Designing a Minibinder for a MerR Family Protein

The target is a MerR HTH family regulatory protein from Halobacteriovorax.

Target sequence: MKIGELSKKTGVAASAIRYYEKMELLVPRRGDNGYRDYPIEAVELLNLISLAKDLGLSLNEIKTVAKVLATNNPNGKLRKQLEDKMLELDNQIKVIRKFQKNIRNLLDSNCPL

Starting binder sequence: SDSDEELSPTQKRLIELLAFAVLSIAAKKALRKEGLDALPAVIEREKMKVASKLSPAKREEFIRQVDRIYSIFRRYYG

The predicted pose of the binder on its target:
């Protein structure tokens, strides 16, 4: 689908979609005529990026999570490339765990017993 | 009905957030501590640890969302 249709389906501005492409969070396919063509999976992915931002993740943090979750051939090169972000990951884990606890408490509030 | 078995839109959104949080923690633990080759096992452990604390209707939706979100990342970037 074209960027305009993707923007309409997701509510994400076309400028934000282009920025996510520049950040390598979106990878459009080029059609035979050279136009950008986004796969249907891009709709779900943009919704997931919005979800991650609601958790307080930066786009760089989302890229790190995405690269780890997508790994099919884990090796030391990927780990080494990400090693400089180790301290950030520890702080992010602490923040996400607190958020996770708060979400569970909200879900349980309708059934205190 | 007032039961937890019928999930409100707000509850479904919170469960999506919880599922993504679990996957984010699992990814970071695999990278930081357990190794990337352990990622599927780390996801399963973190998923089940949280699932055990949820009511049946919330647990079912949570597990479904973890698996759905994980599959999207693997399909798109894998």
């Amino acid at each position: 689908m074209k960027i305009g249709e993707l923007s309409k389906k997701t509510g994400v501005a076309a400028s934000a979609i282009r920025y996510y492409e520049k950040m390598e969070l979106l990878v459009p396919r080029r059609g035979d005529n050279g136009y950008r063509d986004y796969p249907i999976e891009a709709v779900e992915l943009l919704n997931l990026i919005s979800l991650a931002k609601d958790l307080g993740l930066s786009l760089n943090e989302i890229k790190t999570v995405a690269k780890v979750l997508a790994t099919n051939n884990p090796n030391g090169k990927l780990r080494k490339q990400l090693e400089d972000k180790m301290l950030e990951l520890d702080n992010q884990i602490k923040v996400i765990r607190k958020f996770q606890k708060n979400i569970r408490n909200l879900l349980d509030s309708n059934c205190p017993l | 009905s007032d039961s937890d078995e019928e999930l409100s839109p707000t509850q479904k959104r919170l469960i999506e957030l919880l599922a993504f949080a679990v996957l984010s923690i699992a990814a970071k633990k695999a990278l930081r501590k357990e190794g990337l080759d352990a990622l599927p096992a780390v996801i399963e452990r973190e998923k089940m640890k949280v699932a055990s604390k949820l009511s049946p209707a919330k647990r079912e939706e949570f597990i479904r969302q973890v698996d759905r979100i994980y599959s999207i990342f693997r399909r798109y970037y894998g």

All structures and effects described here come from computation, not experiment.

Round 1. Suppose we change the binder's isoleucine 25 to proline and tyrosine 76 to phenylalanine. Ile25 rests against target Ile96 and Arg97, while Tyr76 contacts target Leu26, Glu41, Ala42 and Leu45 and hydrogen-bonds to the Val27 backbone. Would this make a poorer binder? Prediction: yes, far poorer, with no reliable placement on the target. Proline may disrupt the first helix, and phenylalanine lacks tyrosine's hydrogen-bonding hydroxyl. The starting design remains the running best.

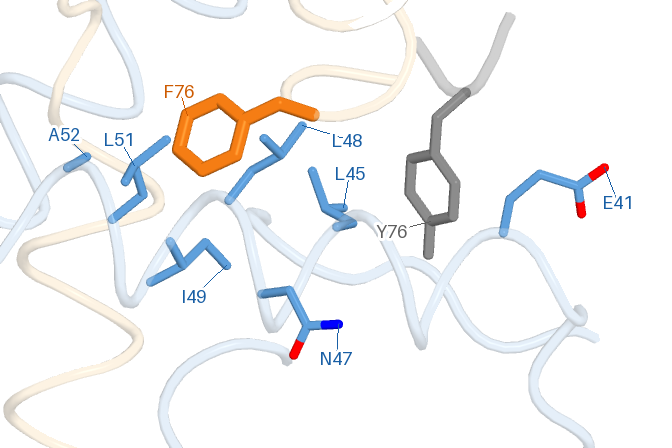
Tyrosine 76 to phenylalanine, laid onto the earlier pose near target Glu41, Leu45 and Leu48, with the old side chain gray, the new one orange and target residues blue. Each close-up shows one of several predicted models, with close polar atoms joined by dashes; the text goes by what most predictions agree on, which may be fewer bonds.

Round 2. Binder Leu31 nestles among target Val68, Arg79, Leu82 and Leu89, and binder Arg74 hydrogen-bonds to target Asn72 and the Thr71 backbone. Do leucine 31 to histidine and arginine 74 to histidine loosen the hold? Prediction: yes, the hold is reduced. His74 still hydrogen-bonds to Asn72, but His31 lies against target Glu83 and Met86 instead. A polar ring probably suits leucine's largely hydrophobic site poorly.

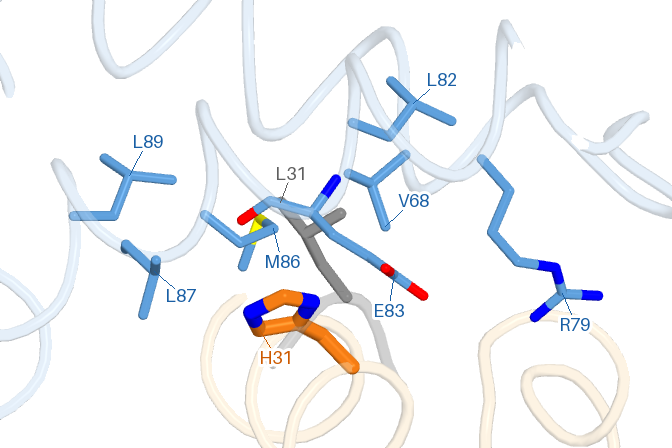
Leucine 31 to histidine, with target Val68, Leu82, Glu83 and Met86.

Round 3. Do arginine 74 to methionine and glycine 78 to tyrosine make a better binder? Arg74 has its hydrogen bonds to the target, while Gly78, at the binder's tip, only grazes target Ala70 and Asn72. Prediction: no, a worse one. Tyr78 settles against Asn72, but Met74 makes little contact. The added ring apparently cannot compensate for the lost hydrogen bonds.

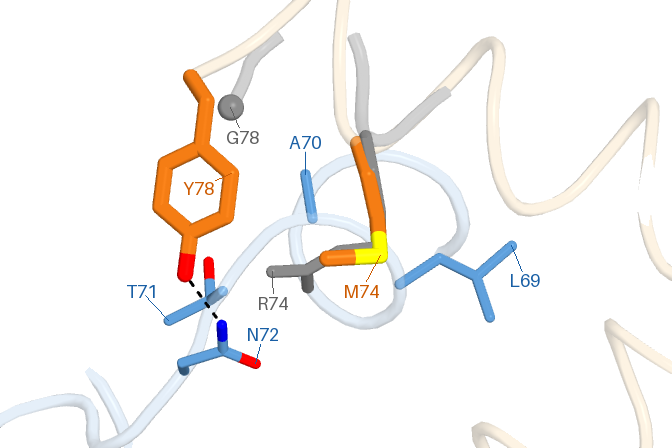
Arginine 74 to methionine and glycine 78 to tyrosine, beside target Ala70, Thr71 and Asn72.

Round 4. Binder Leu31 occupies the site by target Leu82, and binder Tyr76 the one by target Leu45. If we introduce leucine 31 to serine and tyrosine 76 to arginine, should we expect improvement? Prediction: no, expect a steep decline. No dependable complex emerges. Shrinking a hydrophobic side chain while replacing an aromatic ring with a charge may undermine both sites at once.

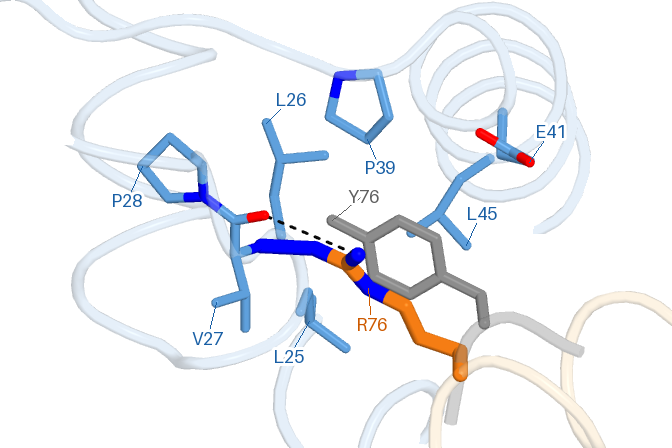
Tyrosine 76 to arginine, with target Leu26, Val27, Glu41 and Leu45.

Round 5. Binder Ala27 fits against target Val65, Val68 and Leu69, while binder Arg32 touches target Met86 and forms a salt bridge with Asp90. What is the verdict on alanine 27 to phenylalanine with arginine 32 to asparagine? Prediction: strongly unfavourable, and the binder's position becomes uncertain. A bulky ring probably cannot fit where a methyl group already meets the target, though the second substitution may contribute.

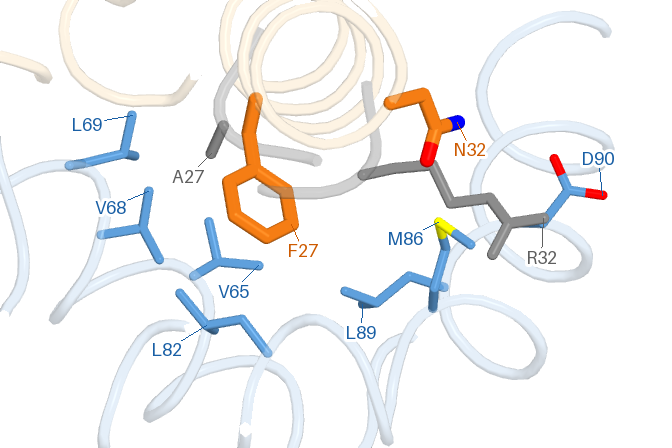
Alanine 27 to phenylalanine and arginine 32 to asparagine, with target Val65, Val68, Leu69, Met86 and Asp90.

Round 6. Suppose the binder carries alanine 30 to valine and phenylalanine 73 to arginine. Ala30 has no lasting target contact, whereas Phe73 sits among target Leu48, Ala66 and Leu69. Would binding suffer? Prediction: yes, severely, with no trustworthy pose. Pushing a charge into that nonpolar patch is the likelier cause, although branched valine also favors helices less than alanine does.

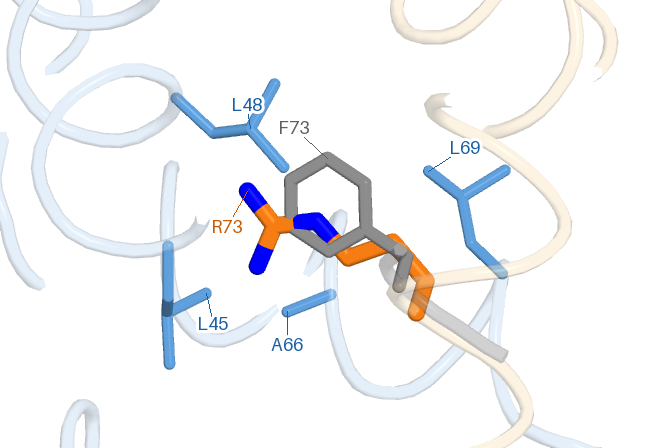
Phenylalanine 73 to arginine, among target Leu45, Leu48, Ala66 and Leu69.

Round 7. Binder Leu31 lies by target Leu82 and Leu89, and its neighbor Arg32 pairs with target Asp90. Do leucine 31 to lysine and arginine 32 to phenylalanine weaken the grip? Prediction: yes, the grip weakens. Lys31 lies along target Thr64 and Val68, Phe32 finds no steady partner, and binder Gln11 and Leu14 lose contact with target Leu107. Lysine's charge may keep it out of leucine's site, shifting the helix.

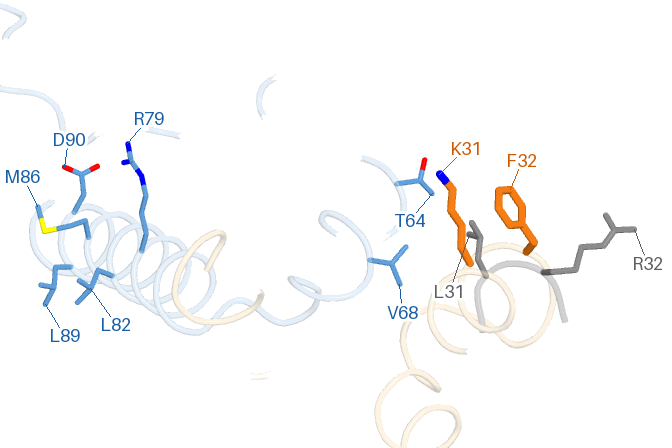
Leucine 31 to lysine and arginine 32 to phenylalanine, with target Thr64, Val68, Leu82 and Asp90.

Round 8. Binder Ile72 leans on target Glu44 and Leu48, and binder Arg74 reaches target Thr71 and Asn72. Do isoleucine 72 to lysine and arginine 74 to serine improve the binder? Prediction: no, they make it worse. Lys72 keeps isoleucine's partners, but Ser74 only brushes target Leu69 and Ala70. Serine seems too short to supply arginine's hydrogen bonds.

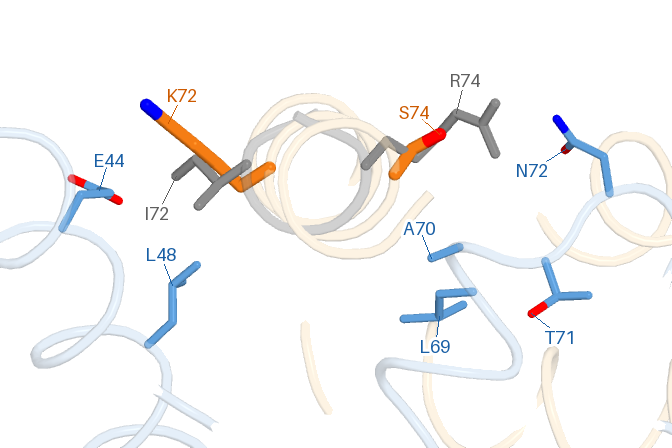
Isoleucine 72 to lysine and arginine 74 to serine, with target Glu44, Leu48, Thr71 and Asn72.

Round 9. Binder Asp4 sits in a loop without steady target contact, while binder Tyr76 spans target Leu26, Glu41, Ala42 and Leu45. Should we expect a gain from aspartate 4 to asparagine with tyrosine 76 to arginine? Prediction: no, expect a decline. Asn4 stays uninvolved. Arg76 preserves the hydrogen bond to target Val27 and the Leu45 contact but loses the rest, and binder Arg68 loses its salt bridge with target Glu44. Alongside round 1, this suggests that the site wants both ring and hydrogen-bond donor.

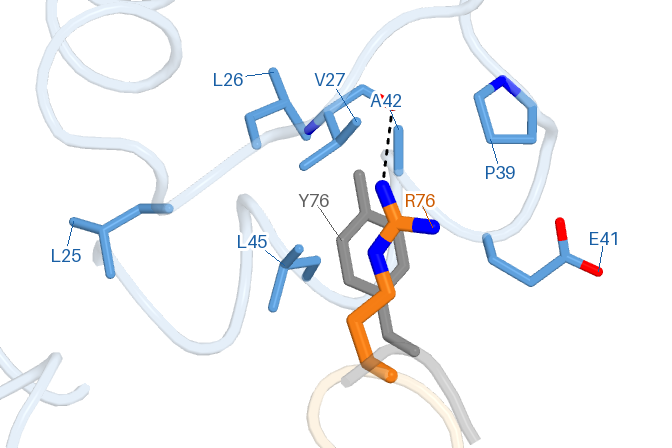
Tyrosine 76 to arginine, beside target Val27, Glu41, Ala42 and Leu45.

Round 10. Binder Ile25 covers target Ile96 and Arg97, and binder Lys29 puts a like charge near that arginine. How should we judge isoleucine 25 to glutamate with lysine 29 to tyrosine? Prediction: unfavourable, with weaker binding. Glu25 gains a salt bridge with Arg97 and a hydrogen bond to target Gln100 but leaves Ile96, while Tyr29 scarcely reaches Arg97. Exposed polar bonds compete with water and may be worth less than the hydrophobic contact surrendered.

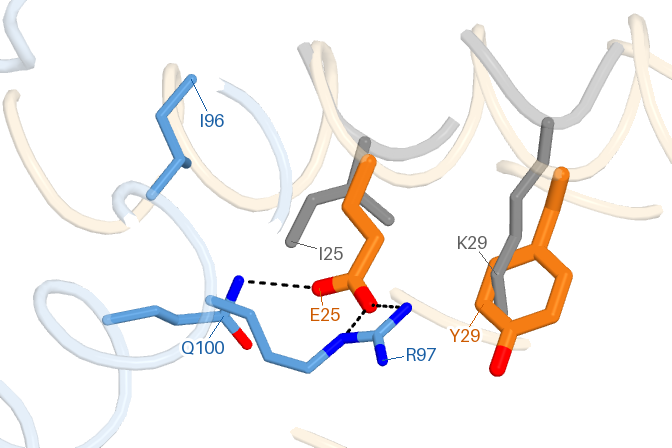
Isoleucine 25 to glutamate and lysine 29 to tyrosine, with target Ile96, Arg97 and Gln100.

Round 11. Suppose we make arginine 13 to glutamine and tyrosine 77 to valine. Binder Arg13 touches target Leu51 and pairs with Asp54. Binder Tyr77 contacts target Leu25, Leu45, Ala66 and Ala70 and hydrogen-bonds to the Leu25 backbone. Would the binder be poorer? Prediction: yes, poorer. Gln13 has no stable contact, and Val77 retains only Ala70. Valine probably leaves much of the tyrosine's site empty.

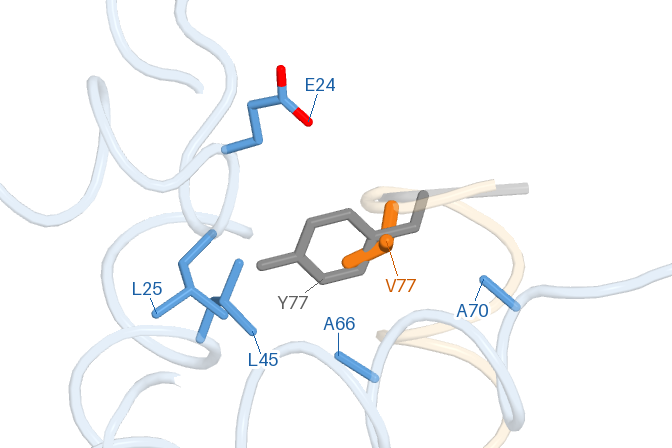
Tyrosine 77 to valine, with target Leu25, Leu45, Ala66 and Ala70.

Round 12. Binder Ala21 touches target Leu55, and binder Arg32 engages target Met86 and Asp90. Do alanine 21 to serine and arginine 32 to lysine reduce the hold? Prediction: no, the hold becomes firmer, and this design becomes the running best. Ser21 hydrogen-bonds to target Gln100, and binder Arg13 adds a hydrogen bond to target Ser50, while Lys32 gives up the salt bridge. Serine plausibly adds a polar bond with little bulk, though neither substitution is tested alone.

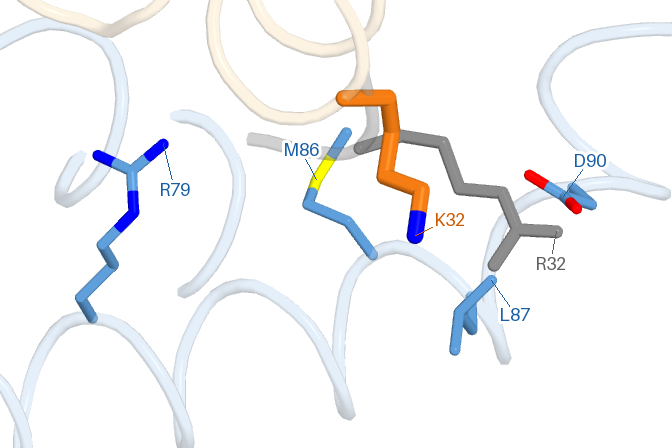
Arginine 32 to lysine, near target Met86, Leu87 and Asp90.

Round 13. Binder Arg13 now engages target Ser50, Leu51 and Asp54, while binder Ser24 only skims target Leu57, Val65, Ile93 and Ile96. Do arginine 13 to leucine and serine 24 to isoleucine make a better binder? Prediction: no, it is about the same, so neither is kept. Ile24 fits against Leu57, Val65 and Ile96, but Leu13 forfeits arginine's polar bonds. A hydrophobic gain may be offsetting a polar loss.

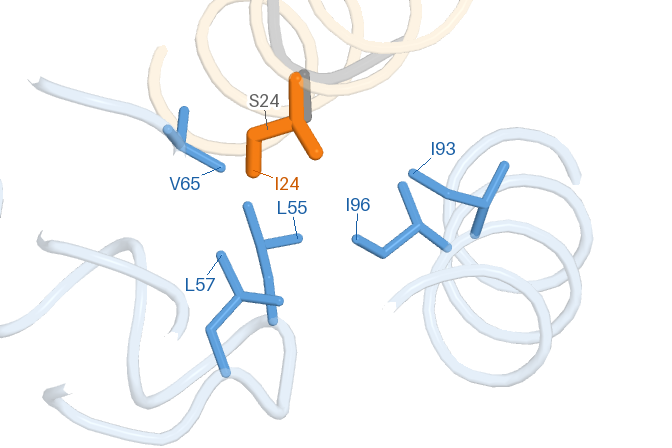
Serine 24 to isoleucine, among target Leu57, Val65, Ile93 and Ile96.

Round 14. Binder Leu17 rests on target Leu51 and Leu55, and binder Ser21 bonds to target Gln100. If we introduce leucine 17 to isoleucine and serine 21 to valine, should binding improve? Prediction: no, expect a large decline. Ile17 trades Leu55 for target Phe99 and Ile103, Val21 contacts target Ile96 and Gln100 without the hydrogen bond, and binder Arg13 loses its partners. Side chains that branch near the backbone may crowd this stretch and displace the helix.

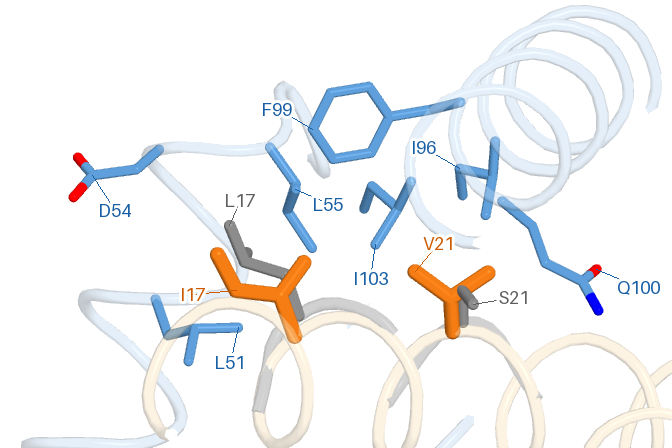
Leucine 17 to isoleucine and serine 21 to valine, with target Leu51, Leu55, Phe99 and Gln100.

Round 15. Binder Thr10 has no consistent target contact, and binder Tyr70 lies against target Leu69. What is the verdict on threonine 10 to serine with tyrosine 70 to arginine? Prediction: favourable, with improved binding, and both join the running best. Ser10 also lacks a steady partner, and Arg70 hardly meets Leu69. The contacts do not explain this gain.

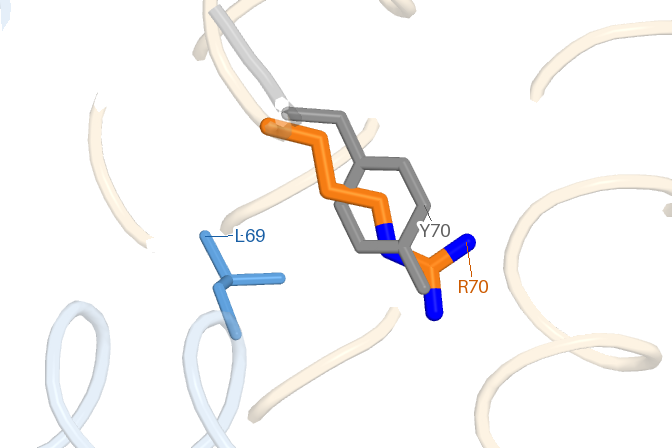
Tyrosine 70 to arginine, beside target Leu69.

Round 16. Suppose we add lysine 29 to glutamate and aspartate 37 to arginine. Binder Lys29 still sits near the like-charged target Arg97, and binder Asp37 grazes target Pro74. Would the binder become poorer? Prediction: no, about as good as before, and the running best stands. Glu29 forms a salt bridge with Arg97 and touches target Ile93, which binder Ile25 releases, while Arg37 remains marginal. As in round 10, pairing with Arg97 brings no net gain, perhaps because water screens the charges.

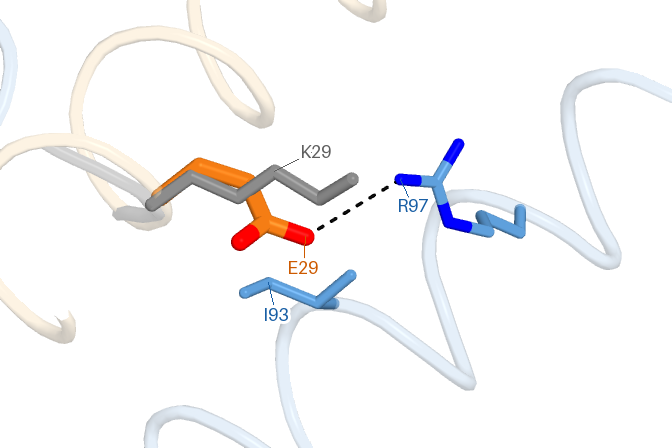
Lysine 29 to glutamate, with target Ile93 and Arg97.

The best design overall comes from round 15 and carries threonine 10 to serine, alanine 21 to serine, arginine 32 to lysine and tyrosine 70 to arginine. It is predicted to bind far better than the start, with a confidently modelled interface.

Final binder sequence: SDSDEELSPSQKRLIELLAFSVLSIAAKKALKKEGLDALPAVIEREKMKVASKLSPAKREEFIRQVDRIRSIFRRYYG

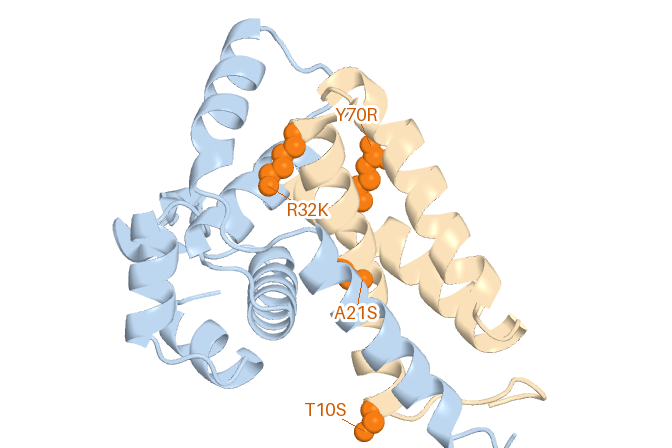
The final complex, with the target pale blue, the binder pale orange and side chains that differ from the start as orange spheres.

What does this target want? The predictions favor a hydrophobic face on the binder's first helix: Leu14 and Leu18 by target Ile103, Leu17 and Phe20 by target Leu55, Ile25 by target Ile96, and Leu31 by target Leu82. They favor small residues at binder positions 21 and 27, with Ser21 hydrogen-bonding to target Gln100. On the third helix, they favor Phe73 in the nonpolar patch around target Leu48, Arg74 reaching target Asn72, and tyrosines at 76 and 77 that combine broad contact with hydrogen bonds to the target's backbone.

Because the substitutions come in pairs, these preferences are inferences. The predictions argue against proline within the first helix, extra bulk at binder positions 21 and 27, polar replacements at 25, 31 and 73, and giving up hydrophobic contact for a salt bridge.